Biochemist: What is the target?

Structural biologist: A GCN5-related N-acetyltransferase from Ilyobacter, possibly one domain of it. The site combines its N-terminal strand, a nearby strand and loops, and a lysine-rich helix.

Biochemist: The target sequence is: MIVRLGKIEDVEGIKNLYKNAAYEGSGLPILKNEITREYVEGFVKKAIDSGIIVVAEVEGKIIGELHGCRENFYLFDHVISDINIAVLREYRGMGLGKSLFKYFFKKVNKMKDIMRLEVLVRESNPRAIYFYEKVGFIKEGRLRGRIKNFRDELESDIMMGWVKI

The starting binder, an 82-residue minibinder, is: SAEDDDRLRAFLRRVAAAGVIPDEDDLNDFIALARELYGGDASEEDLDRAFRVFADAIFKPGPDLERIYDDIVRLVREVAAR

Predicted structure:
Amino acid sequence: MIVRLGKIEDVEGIKNLYKNAAYEGSGLPILKNEITREYVEGFVKKAIDSGIIVVAEVEGKIIGELHGCRENFYLFDHVISDINIAVLREYRGMGLGKSLFKYFFKKVNKMKDIMRLEVLVRESNPRAIYFYEKVGFIKEGRLRGRIKNFRDELESDIMMGWVKI
Amino acid sequence: SAEDDDRLRAFLRRVAAAGVIPDEDDLNDFIALARELYGGDASEEDLDRAFRVFADAIFKPGPDLERIYDDIVRLVREVAAR
């Protein structure tokens, strides 16, 4: 198992990862049938061009992915947002999230013009909120009714921000 | 030499102590160190494979870390002797 930067050649493997990781309670804000090659290629290209994309792989199989995208406008170009993480279901509980974020932060620290990271975490996911707090994110707001769950009930997101010292 | 072996073990120990999946910077550092210690002609593909064996072994339940370090040192010496 190795953590590395993602490449455009990883699109199909990342798509397969997302389709396997998208289930009720996964925390991914997308349904399996919405995970198209075009959707995945779109965020992979954007993250390569102006953001960061990190993968964990075993002999070429993508088992985890973490990315964020830079804002397009000059006044926000110090911000990486749209941060999403997916871990293959059979590899959950093995610290892949910690490993992916460690390498992600290593790369962020080398990007001298990036000063802020943003994540949205479901209020109903206290373990993820705690994880982000431990790595230096701070709760900044509650976004009421921002997302539907798989039962069509409204849930709220917590906005969390990390600012480089 | 035994001193060279100890330097490689110390590197592997530091990577394992991080408590995370090794990254491609760790891999590149491993390749560079192995070539410094045992010969600059060692195959990059063979050293890559050796590091991946190491990375997989330390993530198995109940790893015998000292045995893993010794096995990887032996594997690197074999690769370098080609």
């Amino acid at each position: 198992m190795i953590v590395r930067l993602g490449k455009i050649e990883d699109v199909e493997g990342i798509k397969n990862l997302y389709k396997n990781a998208a289930y009720e309670g996964s925390g991914l804000p997308i349904l399996k049938n919405e995970i198209t090659r075009e959707y995945v290629e779109g965020f992979v290209k954007k993250a390569i061009d102006s953001g960061i994309i990190v993968v964990a792989e075993v002999e070429g199989k993508i088992i985890g992915e973490l990315h964020g995208c830079r804002e397009n406008f000059y006044l926000f170009d110090h911000v990486i947002s749209d941060i999403n993480i997916a871990v293959l279901r059979e590899y959950r509980g093995m610290g892949l999230g910690k490993s992916l974020f460690k390498y992600f932060f290593k790369k962020v620290n080398k990007m001298k013009d990036i000063m802020r990271l943003e994540v949205l975490v479901r209020e109903s996911n206290p373990r993820a909120i705690y994880f982000y707090e431990k790595v230096g994110f701070i709760k900044e707001g509650r976004l009421r009714g921002r997302i539907k769950n798989f039962r069509d009930e409204l849930e709220s997101d917590i906005m969390m921000g990390w600012v480089k010292i | 030499s035994a001193e060279d072996d100890d330097r490689l073990r110390a590197f592997l120990r530091r990577v394992a102590a991080a408590g995370v999946i090794p990254d491609e910077d760790d891999l590149n550092d491993f390749i560079a160190l192995a070539r410094e210690l045992y010969g600059g002609d060692a195959s990059e593909e063979d050293l890559d494979r050796a590091f991946r064996v190491f990375a997989d072994a330390i993530f198995k339940p109940g790893p015998d870390l000292e045995r893993i370090y010794d096995d990887i040192v032996r594997l690197v010496r074999e690769v370098a002797a080609r």

How do they meet?

Structural biologist: Binder residues 20 to 25 run along the target's first strand and that helix, while the binder's third helix sits by target Met1 and Ile2. All structures and binding effects here come from computation, not measurement.

Biochemist: Should Asp23Gly, Ala55Phe and Asp56Thr together bind worse than the starting design?

Structural biologist: Yes, far worse, by prediction. No reliable pose emerges. Glycine cannot keep Asp23's salt bridge to target Lys106, and phenylalanine may crowd target Met1, but the effects are inseparable.

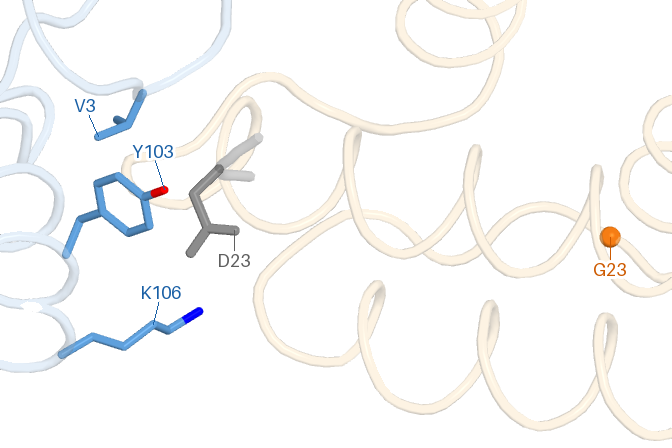
Asp23Gly overlaid on the earlier pose near target Val3, Tyr103 and Lys106, with the old side chain gray, the new orange and the target blue. These views use one predicted model apiece and draw its polar contacts as dashes; the text counts only contacts that most of the models share.

Biochemist: My colleague thinks Glu24His, Asp25Leu and Phe59His weaken binding. Is that so?

Structural biologist: Yes, greatly: the prediction finds no convincing placement. Both binder acids hydrogen-bond to target Tyr103, and Asp25 pairs with target Lys106 and Lys107, so losing their charges plausibly contributes.

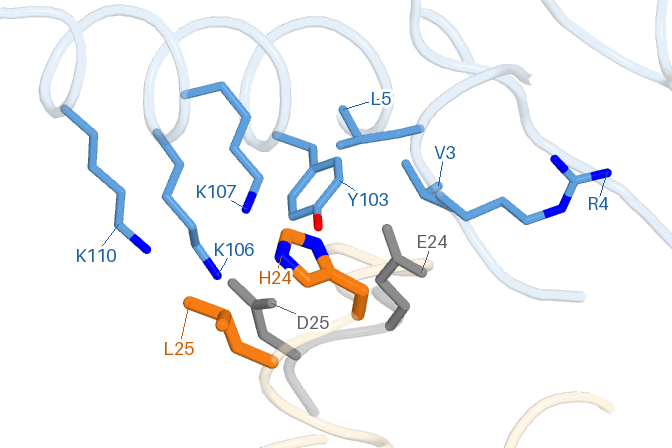
Glu24His and Asp25Leu overlaid near target Tyr103, Lys106 and Lys107.

Biochemist: True or false: Pro22Glu, Arg52Ile and Ala55Ile cost binding.

Structural biologist: True, the predicted loss is large and the pose uncertain. Isoleucine cannot reproduce Arg52's salt bridge to target Glu57, though either other mutation could matter too.

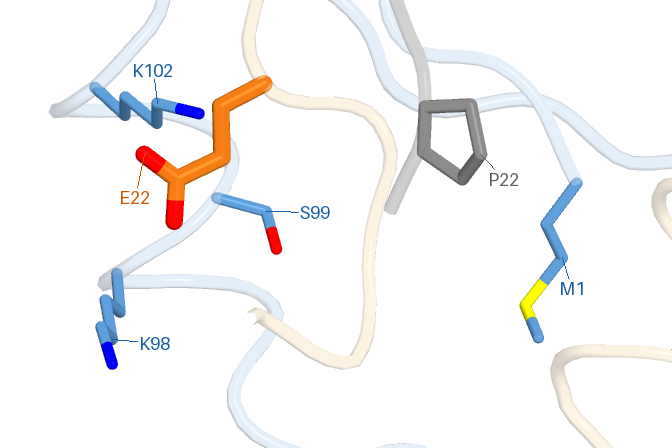
Pro22Glu overlaid near target Met1, Lys98 and Lys102.

Biochemist: Can Ile21Leu out-bind the running best?

Structural biologist: No, it is predicted to fall far short, without a dependable pose. Binder Ile21 nestles against target Met1, Ile2, Val3, Leu96 and Ser99. Leucine is equally greasy but branches differently, suggesting that shape matters here.

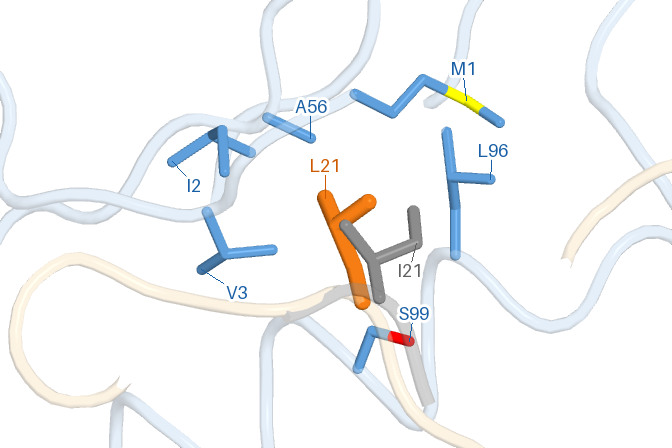
Ile21Leu overlaid near target Met1, Val3, Leu96 and Ser99.

Biochemist: Should Val20Glu bind worse than the running best?

Structural biologist: Yes, plainly worse in the model. Valine lies against target Lys98, Ser99 and Lys102. Glutamate makes salt bridges to both lysines, but the Ser99 contact goes, as does binder Glu24's hydrogen bond to target Tyr103. Exposed charge pairs may not repay that.

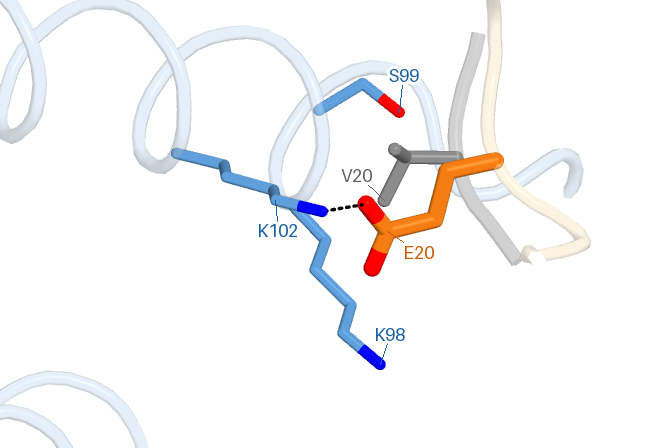
Val20Glu beside target Lys98, Ser99 and Lys102.

Biochemist: Is my colleague right that Phe59Glu binds more poorly?

Structural biologist: Yes, far more poorly by prediction, with no trustworthy pose. The binder's ring rests on target Met1, and a carboxylate probably suits that nonpolar spot badly.

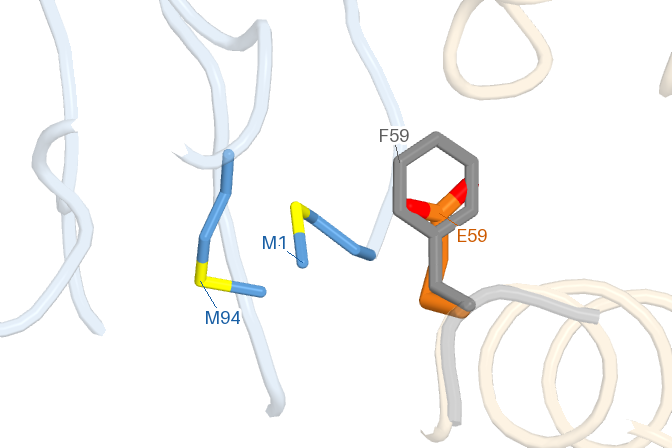
Phe59Glu near target Met1 and Met94.

Biochemist: True or false: Phe59Ser costs binding.

Structural biologist: False, predicted binding is about the same, and the running best stays. Serine only grazes target Met1, and binder Asp56 loses both its hydrogen bond to that residue and its unfavorable closeness to target Glu59. The ring seems dispensable here, pointing to charge as glutamate's problem.

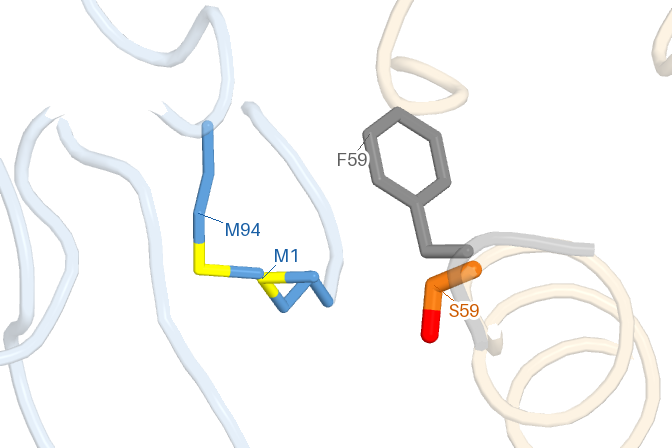
Phe59Ser near target Met1 and Met94.

Biochemist: Can Ala55Leu beat the running best?

Structural biologist: No, it is computed to be far weaker, with no settled pose. The binder's alanine just brushes target Met1, and there may be no room for more.

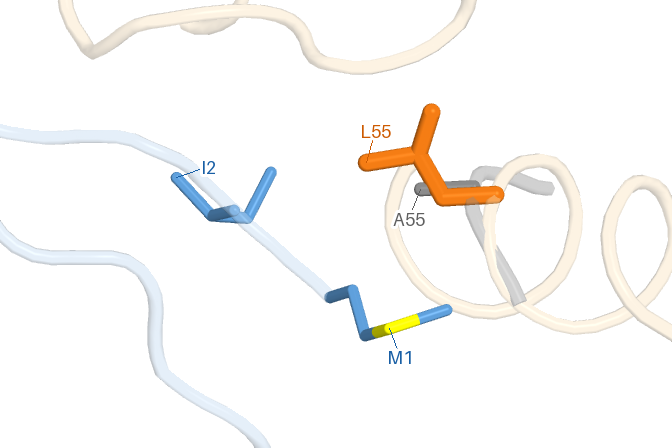
Ala55Leu overlaid near target Met1 and Ile2.

Biochemist: Would Ile21Gln, Pro22Lys and Ala55Val bind worse?

Structural biologist: Yes, much worse, as modelled, and no pose is credible. Glutamine brings a polar group to Ile21's largely hydrophobic seat, and valine enlarges position 55. Either could contribute, as could the lysine.

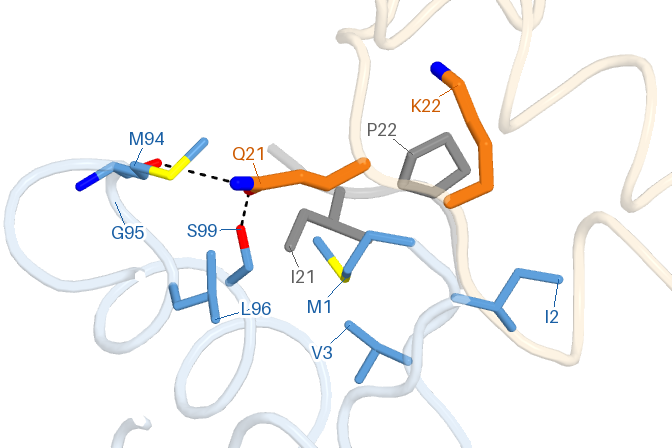
Ile21Gln and Pro22Lys near target Met1, Val3 and Leu96.

Biochemist: My colleague expects poorer binding from Val20Ala, Pro22Val and Ala55Glu. Do you?

Structural biologist: Yes, the predicted drop is large, with no reliable placement. Alanine offers less surface to the target's helix, and glutamate puts bulk and charge by target Met1. No single mutation can be blamed.

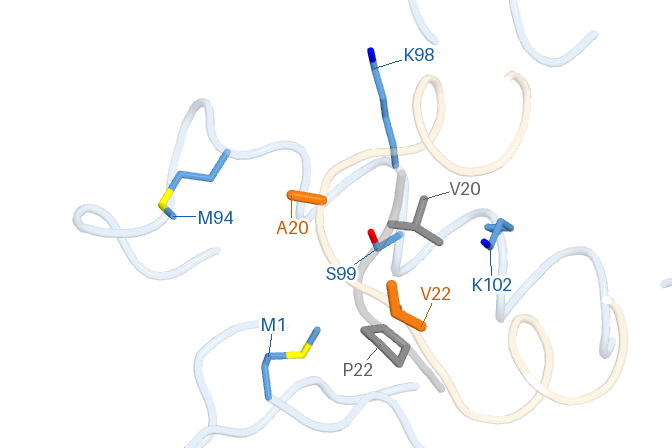
Val20Ala and Pro22Val near target Met1, Lys98 and Lys102.

Biochemist: True or false: Ala55Gly costs binding.

Structural biologist: False, it gains predicted binding and becomes the running best. Glycine still only skims target Met1, but binder Arg52 gains a backbone hydrogen bond to that residue, despite nearing target Arg4, and binder Asp25 now leans on target Lys106. Removing the methyl probably lets the helix settle closer.

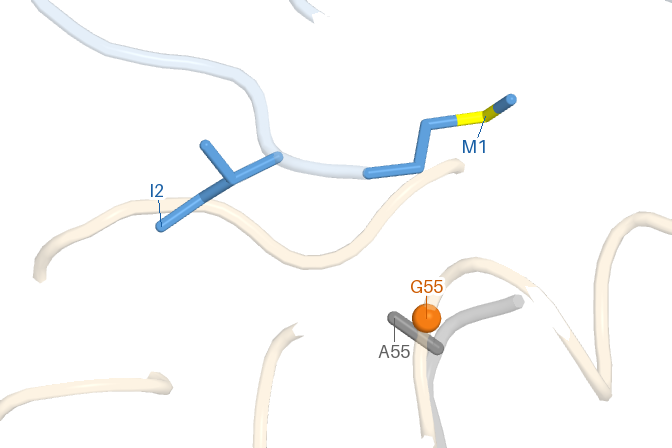
Ala55Gly beside target Met1 and Ile2.

Biochemist: Can Asp25Leu, Arg52Met and Phe59Tyr improve on that?

Structural biologist: No, they are predicted to fall far short, leaving the pose unresolved. They remove the groups that form salt bridges with target Lys106, Lys107 and Glu57. They also add a hydroxyl to a ring that now touches target Met1, Tyr91, Met94 and Leu96.

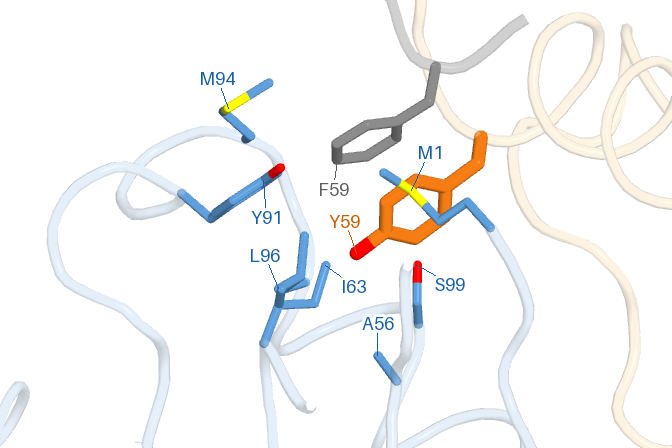
Phe59Tyr overlaid near target Met1, Tyr91, Met94 and Leu96.

Biochemist: Should Ile21Tyr, Asp25Gln and Asp56Ala bind worse than the running best?

Structural biologist: Yes, far worse by computation, with no convincing pose. Tyrosine may overfill Ile21's seat, glutamine lacks the charge for the target's lysines, and alanine lacks a polar side chain for target Met1's backbone.

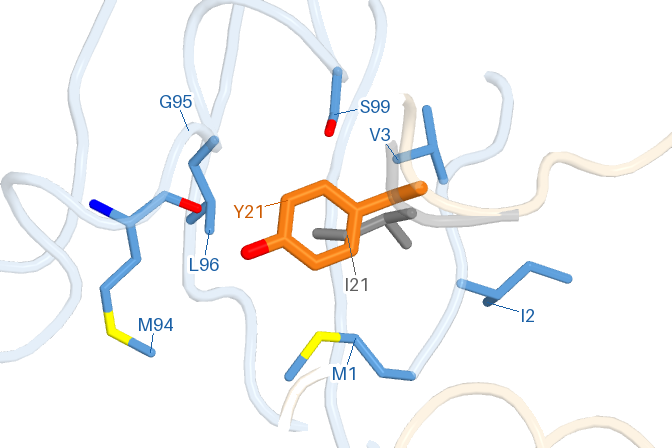
Ile21Tyr overlaid near target Met1, Val3, Leu96 and Ser99.

Biochemist: Is it true, as my colleague thinks, that Pro22Val, Asp23Phe and Arg52Lys weaken binding?

Structural biologist: No, this design is predicted to bind more strongly, and all three carry forward. Val22 keeps the backbone hydrogen bond to target Val3, adds one to Met1, and touches Ile2. Unlike proline, valine has a backbone NH to donate. Phe23 gives up the salt bridge to target Lys106 and lies against Val3, Ser99 and Tyr103. Lys52 still pairs with target Glu57 and reaches Ile2, though near positive Arg4 and Lys7.

Elsewhere, binder Gly55 gains a backbone bond to target Met1, and binder Val20 leaves the target's helix. The credit cannot be divided.

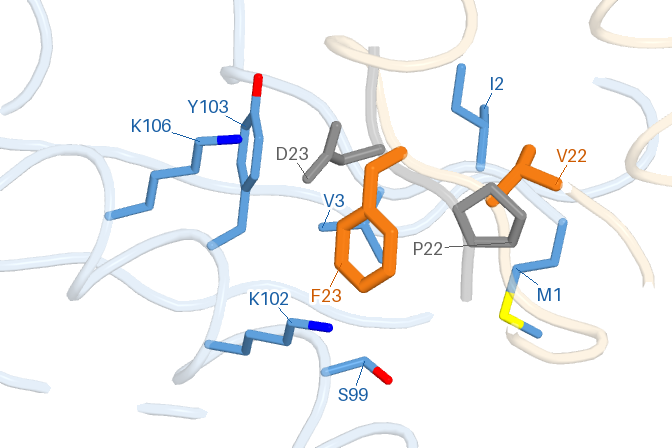
Asp23Phe and Pro22Val beside target Met1, Ile2, Val3 and Tyr103.

Biochemist: True or false: Phe23Tyr, Asp25Asn and Lys60Glu cost binding.

Structural biologist: True, a large loss is predicted, with no dependable pose. Asparagine removes the charge facing target Lys106 and Lys107, while binder Lys60's attraction to target Glu59 would become repulsion. Tyrosine's added hydroxyl may matter too.

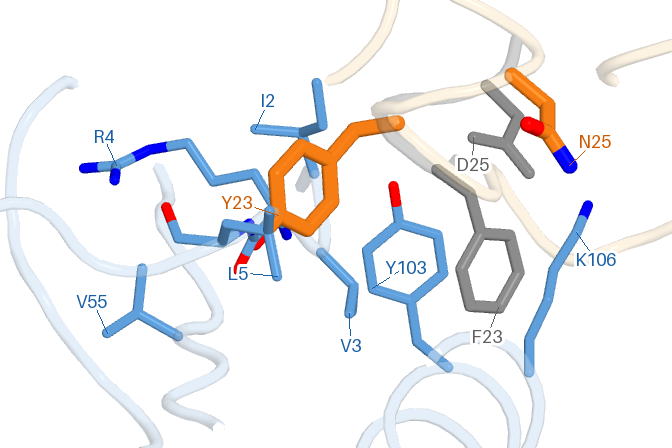
Phe23Tyr and Asp25Asn overlaid near target Val3, Tyr103 and Lys106.

Biochemist: Can Arg13Lys, Val20Pro and Leu27Met out-bind the running best?

Structural biologist: Yes, by prediction, and this becomes the running best. The contacts do not explain why. Binder position 13 has no steady contact either way, 20 still grazes target Met1, and 27 still rests on target Ile2. Proline might stiffen the binding loop.

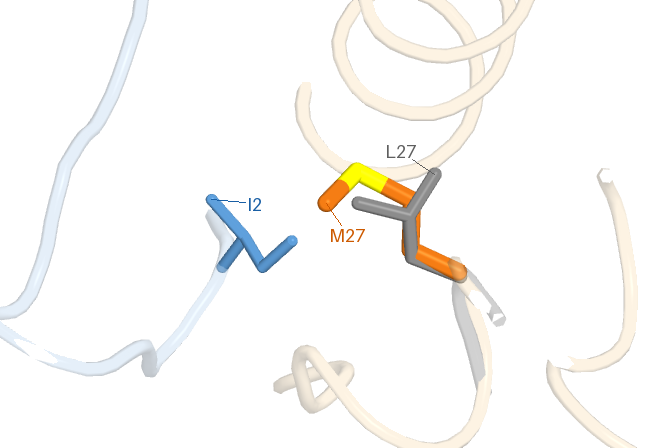
Leu27Met beside target Ile2.

Biochemist: Would Ile21Thr, Met27Asp and Asp56Glu bind worse?

Structural biologist: Yes, far worse in the model. Thr21 hydrogen-bonds to target Ser99 but loses Leu96, and Asp27 sets a charge against hydrophobic target Ile2. Glu56 loses the hydrogen bond to target Met1 and sits near negative target Glu59. Any of these could outweigh the new bond.

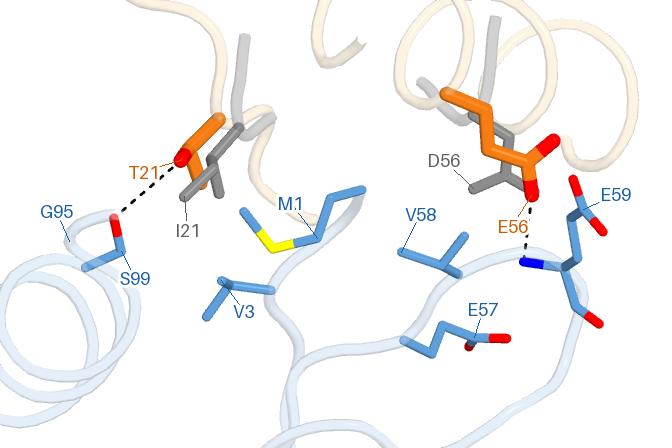
Ile21Thr and Asp56Glu near target Met1, Glu59 and Ser99.

Biochemist: My colleague suspects Phe23Asn, Glu24Thr and Asp56Gly reduce binding. Is that right?

Structural biologist: Yes, sharply, according to a prediction that yields no reliable pose. The ring against target Val3 and Tyr103 is gone, threonine probably cannot match Glu24's reach to target Leu5 and Tyr103, and glycine has no side chain to bond with target Met1 or Glu59.

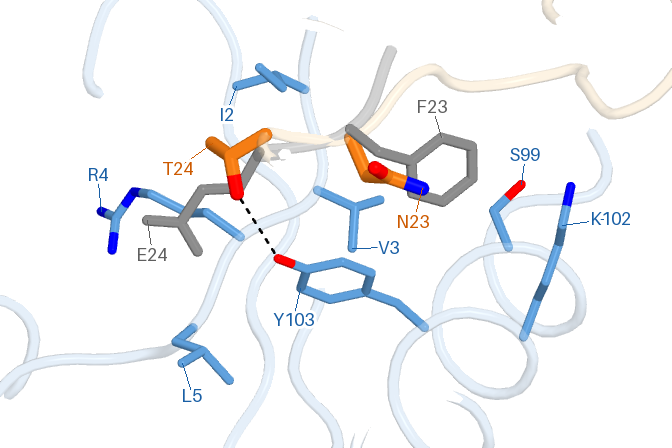
Glu24Thr and Phe23Asn near target Val3, Leu5 and Tyr103.

Biochemist: Which design is best overall?

Structural biologist: The one carrying Arg13Lys, Val20Pro, Pro22Val, Asp23Phe, Leu27Met, Arg52Lys and Ala55Gly. It is predicted to bind far better than the start, with a confidently modelled interface.

Its sequence is: SAEDDDRLRAFLKRVAAAGPIVFEDDMNDFIALARELYGGDASEEDLDRAFKVFGDAIFKPGPDLERIYDDIVRLVREVAAR

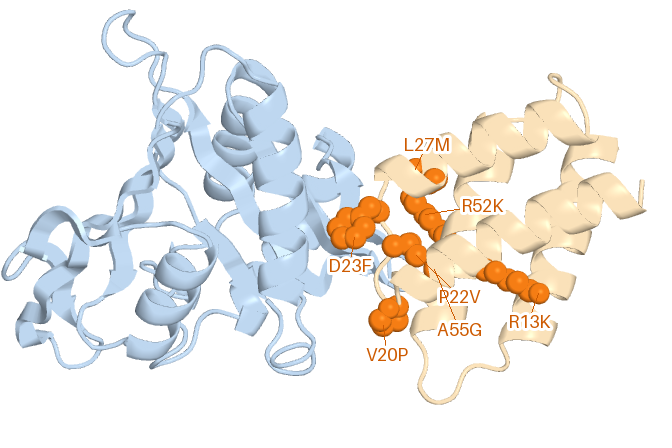
The final complex, with the target pale blue, the binder pale orange and side chains that differ from the start as orange spheres.

Biochemist: So what does this target want from a binder?

Structural biologist: The predictions favor backbone pairing with the target's first strand, through binder Val22, Glu24 and Gly55, surrounded by well-fitted hydrophobic side chains. Ile21 sits against target Met1 and Leu96, Phe23 against Val3 and Tyr103, and Met27 and Phe51 against Ile2. Binder Phe59 covers target Met1, although serine is tolerated there in the starting design.

On the polar side, they favor Glu24 and Asp25 toward the target's Tyr103 and helix lysines, a positive residue at 52 for target Glu57, and Asp56 for the target's backbone. That evidence is less direct, since those positions change only in combinations.

They argue against bulk at binder position 55, glutamate at 20 or 59, and even a conservative swap of Ile21 for leucine.